Client: The target is a Staphylococcus ABC transporter ATP-binding protein, with this sequence: MINYRSYSDEQQIFMLNIGGLDIYSIRKKVVKVIEKLIKPFSSQHHRYTFIDVDEVTVLIIQAETQFIPTLIRRLCKKGLAIYEVKLVEEQDALFDQFSAHMNKSKAYVL

The starting minibinder is: HLSERERNRRFLEAALALIERLEKAPPSERLRMIDAFRAEFPPESPAQQEVQTNIFLQGGNTKKLRALRGRVERMLRAQ

Here is the predicted structure of the unmutated complex.
């Protein structure tokens, strides 16, 4: 069996249910954490948005799998309540919503 | 159909209009205004995401919003 997977290059879509994302100051904390994580070594592009699902605002983020534990650690240090972390797979309704947001995207050079 | 350049122009024009409205909006309305913009004009490039993020991060500070407006105006001219 040959395993040719490179987790550092593969991007996936994750949903994070963080308490209070409808509150400006809380969302600002989350955005600042994300921007600090991607800014120093911006050789990769991370896309993220906030979507309302059943009256709950959630964070949807496209990133490498190893990015997520680091993000979670930083958010917890800020005292934020993380209720759910989920891989968004093709059968998930969120996949269609996020893909529709990103379907306006064209290929671009980093 | 619109080209990538024309979609970028539309994004920047909408961002500029949003910044001007935010300068006059009460703070309680600003998150909703930014969310509506994000839904209508999802970013298609890292540069667009940076603009959108800066609008959000600086949306509570009129001086910083004014500086951001100048930057967006320069991006439109450079198109």
């Amino acid at each position: 069996m040959i395993n040719y997977r490179s987790y550092s290059d593969e991007q996936q879509i994750f949903m994070l249910n963080i308490g209070g994302l409808d509150i400006y100051s809380i969302r600002k904390k989350v955005v600042k954490v994300i921007e600090k994580l991607i800014k120093p070594f911006s050789s990769q592009h991370h896309r993220y948005t906030f979507i309302d699902v059943d009256e709950v605002t959630v964070l949807i983020i496209q990133a490498e799998t190893q990015f997520i534990p680091t993000l979670i650690r930083r958010l917890c240090k800020k005292g934020l309540a993380i209720y759910e972390v989920k891989l968004v797979e093709e059968q998930d309704a969120l996949f269609d919503q996020f893909s529709a947001h990103m379907n306006k995207s064209k290929a671009y050079v980093l | 159909h619109l080209s990538e350049r024309e979609r970028n122009r539309r994004f920047l024009e909408a961002a500029l209009a949003l910044i001007e409205r935010l300068e006059k909006a009460p703070p309680s309305e600003r998150l909703r205004m930014i969310d509506a913009f994000r839904a209508e004009f999802p970013p298609e490039s890292p540069a667009q995401q940076e603009v959108q993020t800066n609008i959000f991060l600086q949306g509570g500070n009129t001086k910083k919003l004014r500086a951001l407006r100048g930057r967006v105006e320069r991006m439109l001219r450079a198109q």

Consultant: The structures and binding effects discussed here all come from computation rather than measurement.

Client: Is the binder's D35K variant worth pursuing for binding?

Consultant: No, it is predicted to bind worse. D35, in binder helix 2, forms a salt bridge with target R27. Lysine would put like charges together, which probably explains why the variant has no reliable placement. The starting sequence remains the working design.

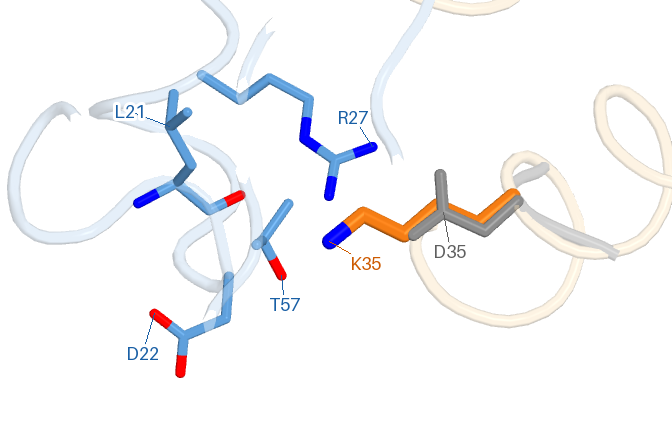
D35K overlaid on the earlier pose near target D22 and R27, with the old side chain gray, the new one orange and target residues blue. Here and below, any dashes link polar atoms that lie close in one sampled model; the text goes by what most predictions agree on, which may be fewer bonds.

Client: How does E44D alter the way the binder recognises the target?

Consultant: Predicted recognition is essentially unchanged. This loop glutamate rests against target K104 and S105. The shorter aspartate keeps the charge but reaches only S105, and binder L57 loses contact with target V31. The edit is not kept.

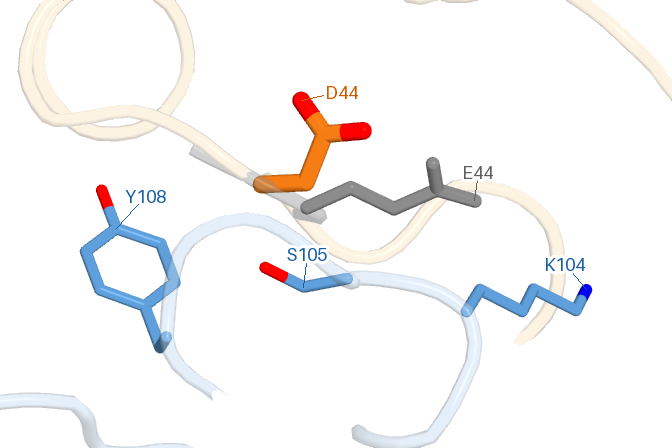
E44D beside target K104, S105 and Y108.

Client: What's the binding outcome of T53Y?

Consultant: A predicted improvement. In helix 3, threonine hydrogen-bonds to target E35 and Y48; tyrosine gives up those bonds but still lies against E35. The binder shifts, so its I34 and G59 engage target Y24 while its L57 leaves target V31 and K32. The gain may come from the broad ring, the new seating or both. Y53 joins the working design.

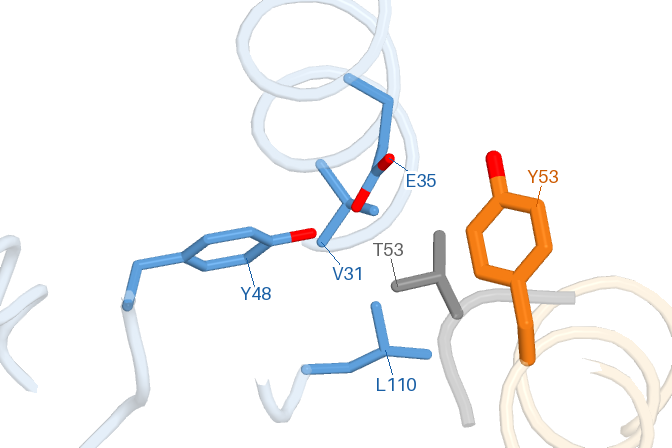
T53Y among target V31, E35 and Y48.

Client: Would G59L be a step backward for this binder?

Consultant: Yes, modelled binding worsens sharply. G59, at the end of helix 3, makes a backbone hydrogen bond to target Y24. With leucine, no convincing complex emerges, perhaps because this close approach needs glycine's small size or backbone freedom.

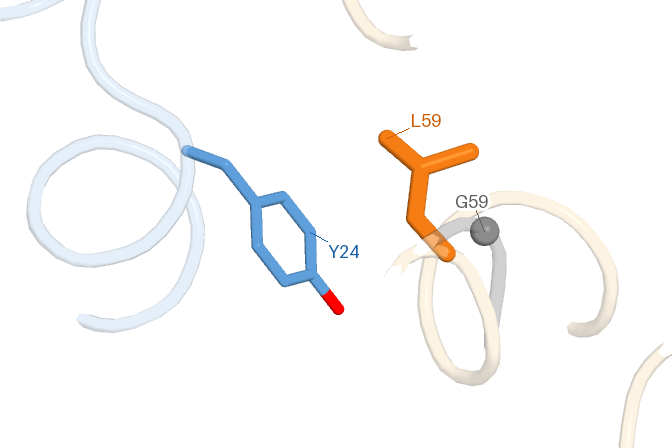
G59L next to target Y24.

Client: Is the L31V variant worth pursuing?

Consultant: No, it is expected to bind far worse. L31 in helix 2 nestles against target D22, Y24 and R27, whereas valine leaves the binder's placement uncertain. Valine is also hydrophobic, but is probably too short here, and it suits helices less well.

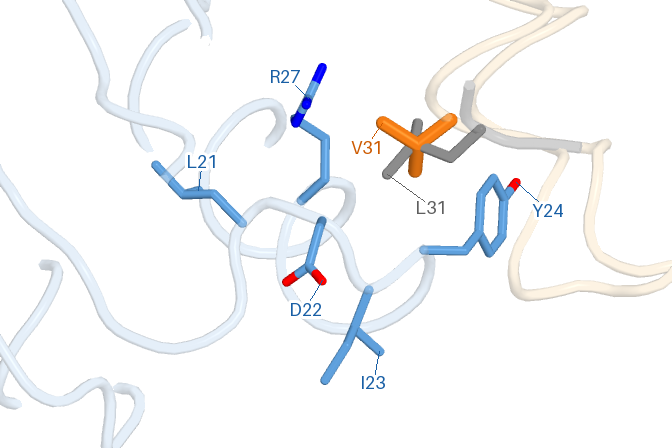
L31V near target D22, Y24 and R27.

Client: How does Y53N alter recognition?

Consultant: Predicted recognition worsens greatly. The ring that lies against target E35 is removed, and no dependable binding arrangement is found. A small polar amide apparently cannot replace that surface, so Y53 stays.

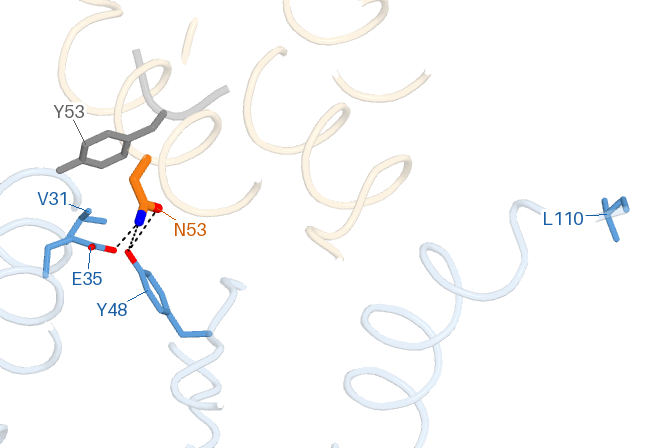
Y53N with target V31, E35 and Y48.

Client: What's the binding outcome of E44Q?

Consultant: A computed improvement. In the working design, this loop glutamate only grazes target K106. Glutamine settles against K106 and hydrogen-bonds to the backbone of target K104. Its amide can donate a hydrogen bond, unlike charged glutamate or aspartate, which may explain the gain. Q44 is carried forward.

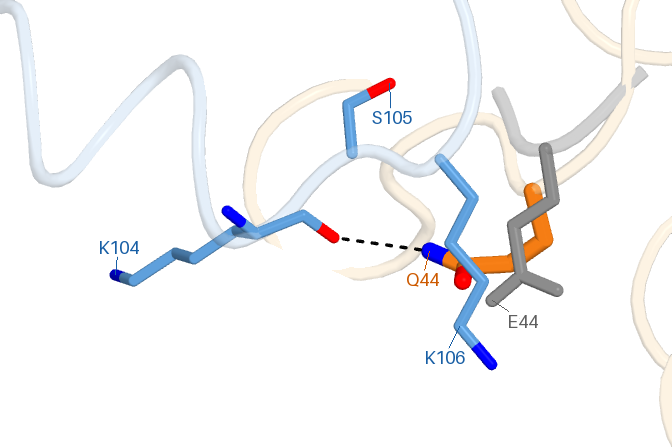
E44Q alongside target K104, S105 and K106.

Client: Would G60D be a step backward?

Consultant: No, a predicted step forward. Glycine, in the loop after helix 3, hardly reaches target Y24. Aspartate rests against that ring and forms a salt bridge with target K28, a charge pairing that plausibly secures the loop. D60 enters the working design.

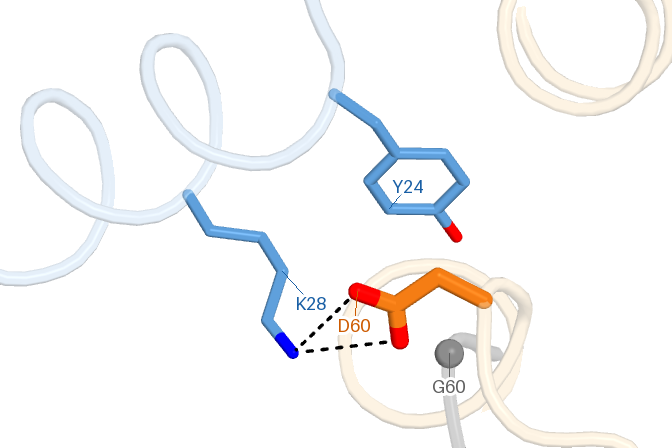
G60D beside target Y24 and K28.

Client: Is the F56Q variant worth pursuing for binding?

Consultant: Yes, it is predicted to bind better. In helix 3, phenylalanine touches target Y24, R27, K28 and V31. Glutamine retains the V31 contact and the backbone hydrogen bond to Y24, and adds a hydrogen bond to target Y48.

The binder also repositions: its R7, F11 and D35 meet target V109, Y108 and F50, respectively. Binder R30 loses its packing with target Y24, while binder P42 and Q44 release target K104. The benefit may therefore reflect the whole rearrangement as well as the new bond. Q56 is kept.

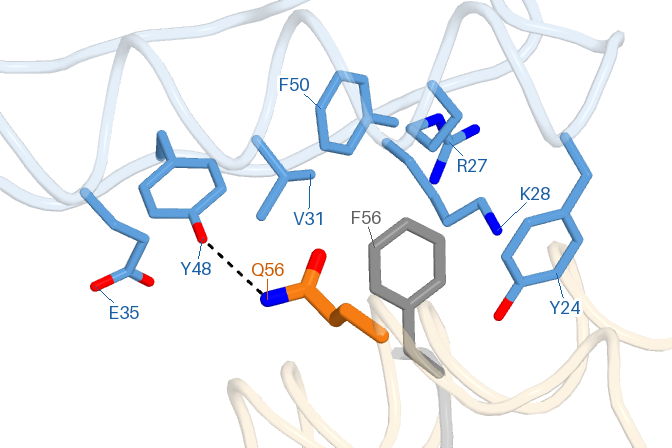
F56Q among target Y24, R27, K28, V31 and Y48.

Client: How does reverting with D60G alter recognition?

Consultant: Modelled recognition becomes much worse. Glycine makes a backbone hydrogen bond to target Y24, but sacrifices the side-chain contact there and the salt bridge to target K28. That suggests the aspartate still matters in the shifted pose.

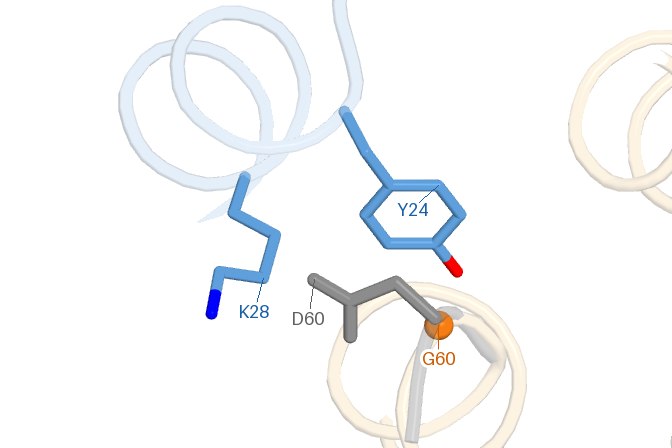
D60G near target Y24 and K28.

Client: What's the binding outcome of Y53S?

Consultant: A large predicted reduction. Tyrosine now lies across target V31 and E35, whereas serine offers only a hydrogen bond to E35. Binder F11 and P42 also lose target Y108, and binder D35 loses target F50. Together with threonine and asparagine, this suggests that bulk counts for more than hydrogen bonding here.

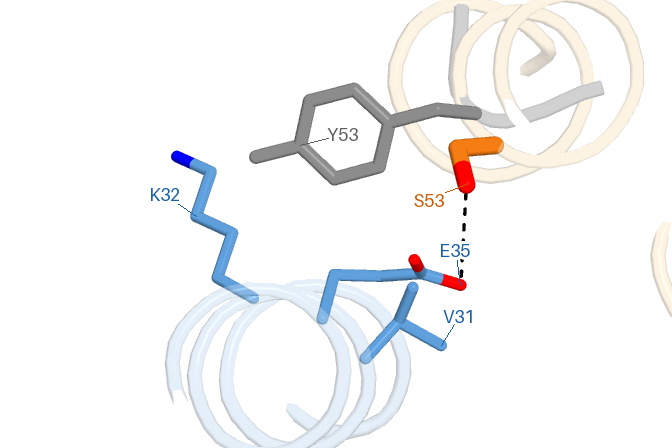
Y53S with target V31, K32 and E35.

Client: Would L31A be a step backward for this binder?

Consultant: Yes, computed binding falls steeply. Alanine removes most of the side chain that meets target D22, Y24 and R27, and the binder finds no trustworthy position. As with valine, insufficient reach is a likely cause.

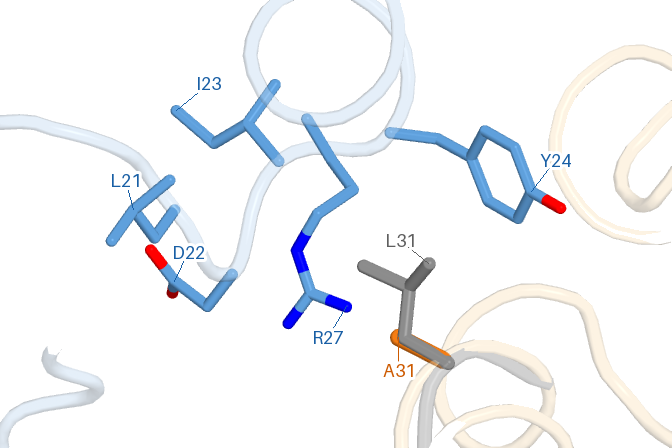
L31A overlaid on the earlier pose near target D22, Y24 and R27.

Client: Is the D60L variant worth pursuing?

Consultant: No, predicted binding is far worse. Leucine might in principle lean on target Y24, but it cannot reproduce aspartate's salt bridge to target K28. The complex is too uncertain to assign new contacts.

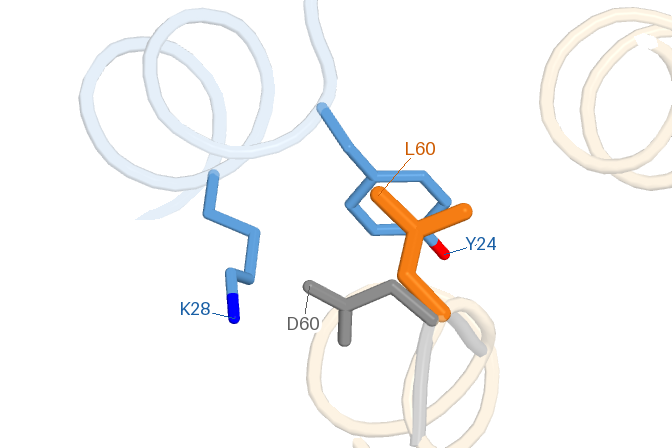
D60L overlaid on the earlier pose beside target Y24 and K28.

Client: How does L31R alter the way the binder recognises the target?

Consultant: Recognition is expected to worsen greatly. Leucine's fit against target D22, Y24 and R27 gives way to an unresolved placement. Although D22 offers an opposite charge, R27 may repel arginine, and length alone seems no substitute for hydrophobic shape.

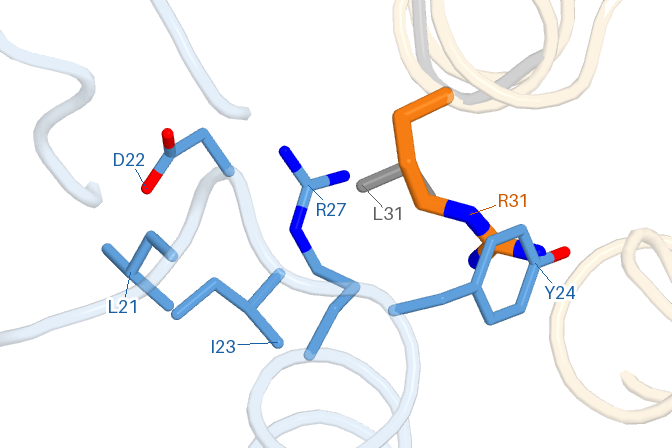
L31R overlaid on the earlier pose among target D22, Y24 and R27.

Client: What's the binding outcome of D60R?

Consultant: A large computed reduction. The acidic partner of target K28 becomes positive, and no credible bound arrangement results. Repulsion may contribute, though the glycine and leucine variants suggest that losing the aspartate is costly in itself.

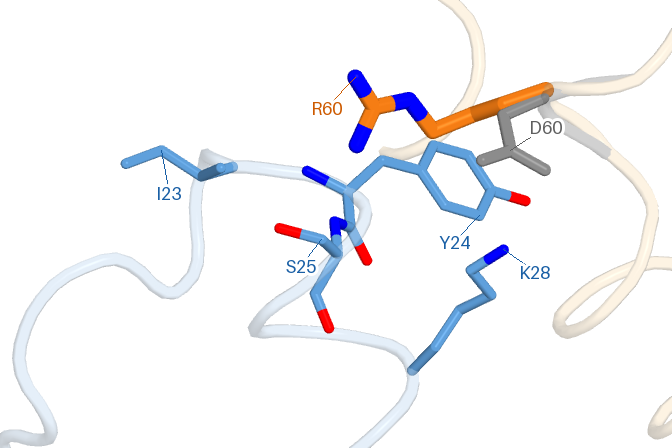
D60R overlaid on the earlier pose near target Y24 and K28.

Client: Would R38E be a step backward?

Consultant: Yes, a large one in predicted binding. From helix 2, arginine lies against target Y48 and hydrogen-bonds to both its backbone and side chain. Glutamate bonds to target T49 instead, while binder D35, A39 and P42 lose target F50, H101 and Y108, respectively. Arginine's reach and hydrogen-bond donors probably help seat the wider interface.

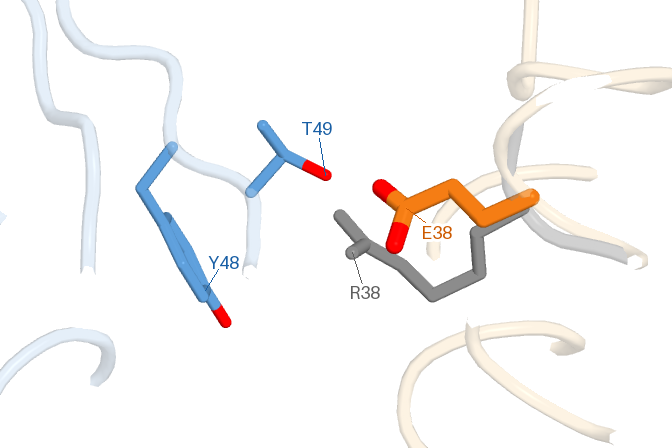
R38E near target Y48 and T49, with the old binder overlaid on the new pose.

Client: Is the R30V variant worth pursuing for binding?

Consultant: No, it is modelled to bind far worse. R30 in helix 2 only brushes target Y24, and valine makes fuller contact, so the local change doesn't explain the result. Farther away, binder F11 and P42 lose target Y108 and binder D35 loses target F50, suggesting an indirect effect. R30 stays.

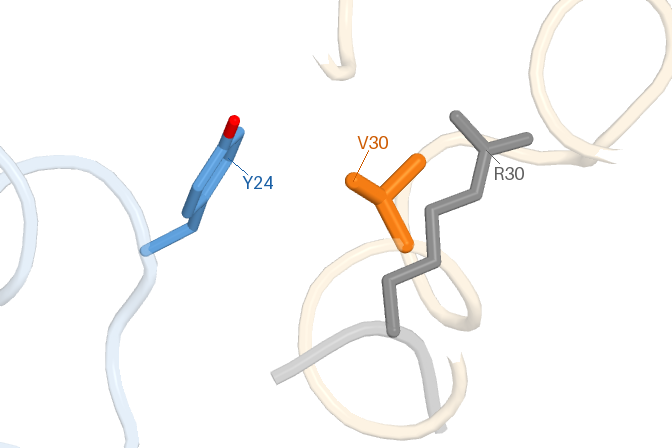
R30V next to target Y24.

Client: Which design comes out best overall?

Consultant: The working design carrying E44Q, T53Y, F56Q and G60D. It has a confidently modelled interface and is predicted to bind far better than the start. Its sequence is: HLSERERNRRFLEAALALIERLEKAPPSERLRMIDAFRAEFPPQSPAQQEVQYNIQLQGDNTKKLRALRGRVERMLRAQ

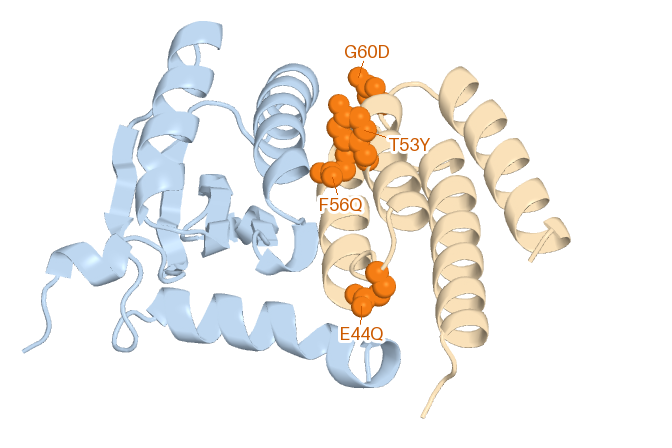
The final complex, with the target pale blue, the binder pale orange and side chains that differ from the start as orange spheres.

Client: What does this target want from a binder?

Consultant: The predictions favor a close fit around target Y24, with hydrophobic leucine at binder position 31 and glycine at 59. Aspartates at binder positions 35 and 60 complement the positive charges of target R27 and K28.

They also favor a broad aromatic side chain at binder position 53, against target V31 and E35, with arginine at 38 and glutamine at 56 hydrogen-bonding to target Y48. Binder R7, F11, P42 and neutral Q44 gather around target Y108, although only position 44 is varied among those four.

The predictions discourage positive charge at binder positions 31, 35 and 60, shorter side chains at 31, small polar ones at 53, bulk at 59, and removing the acid at 60. They likewise favor keeping binder R38 over glutamate and R30 over valine, even though R30 makes little direct contact.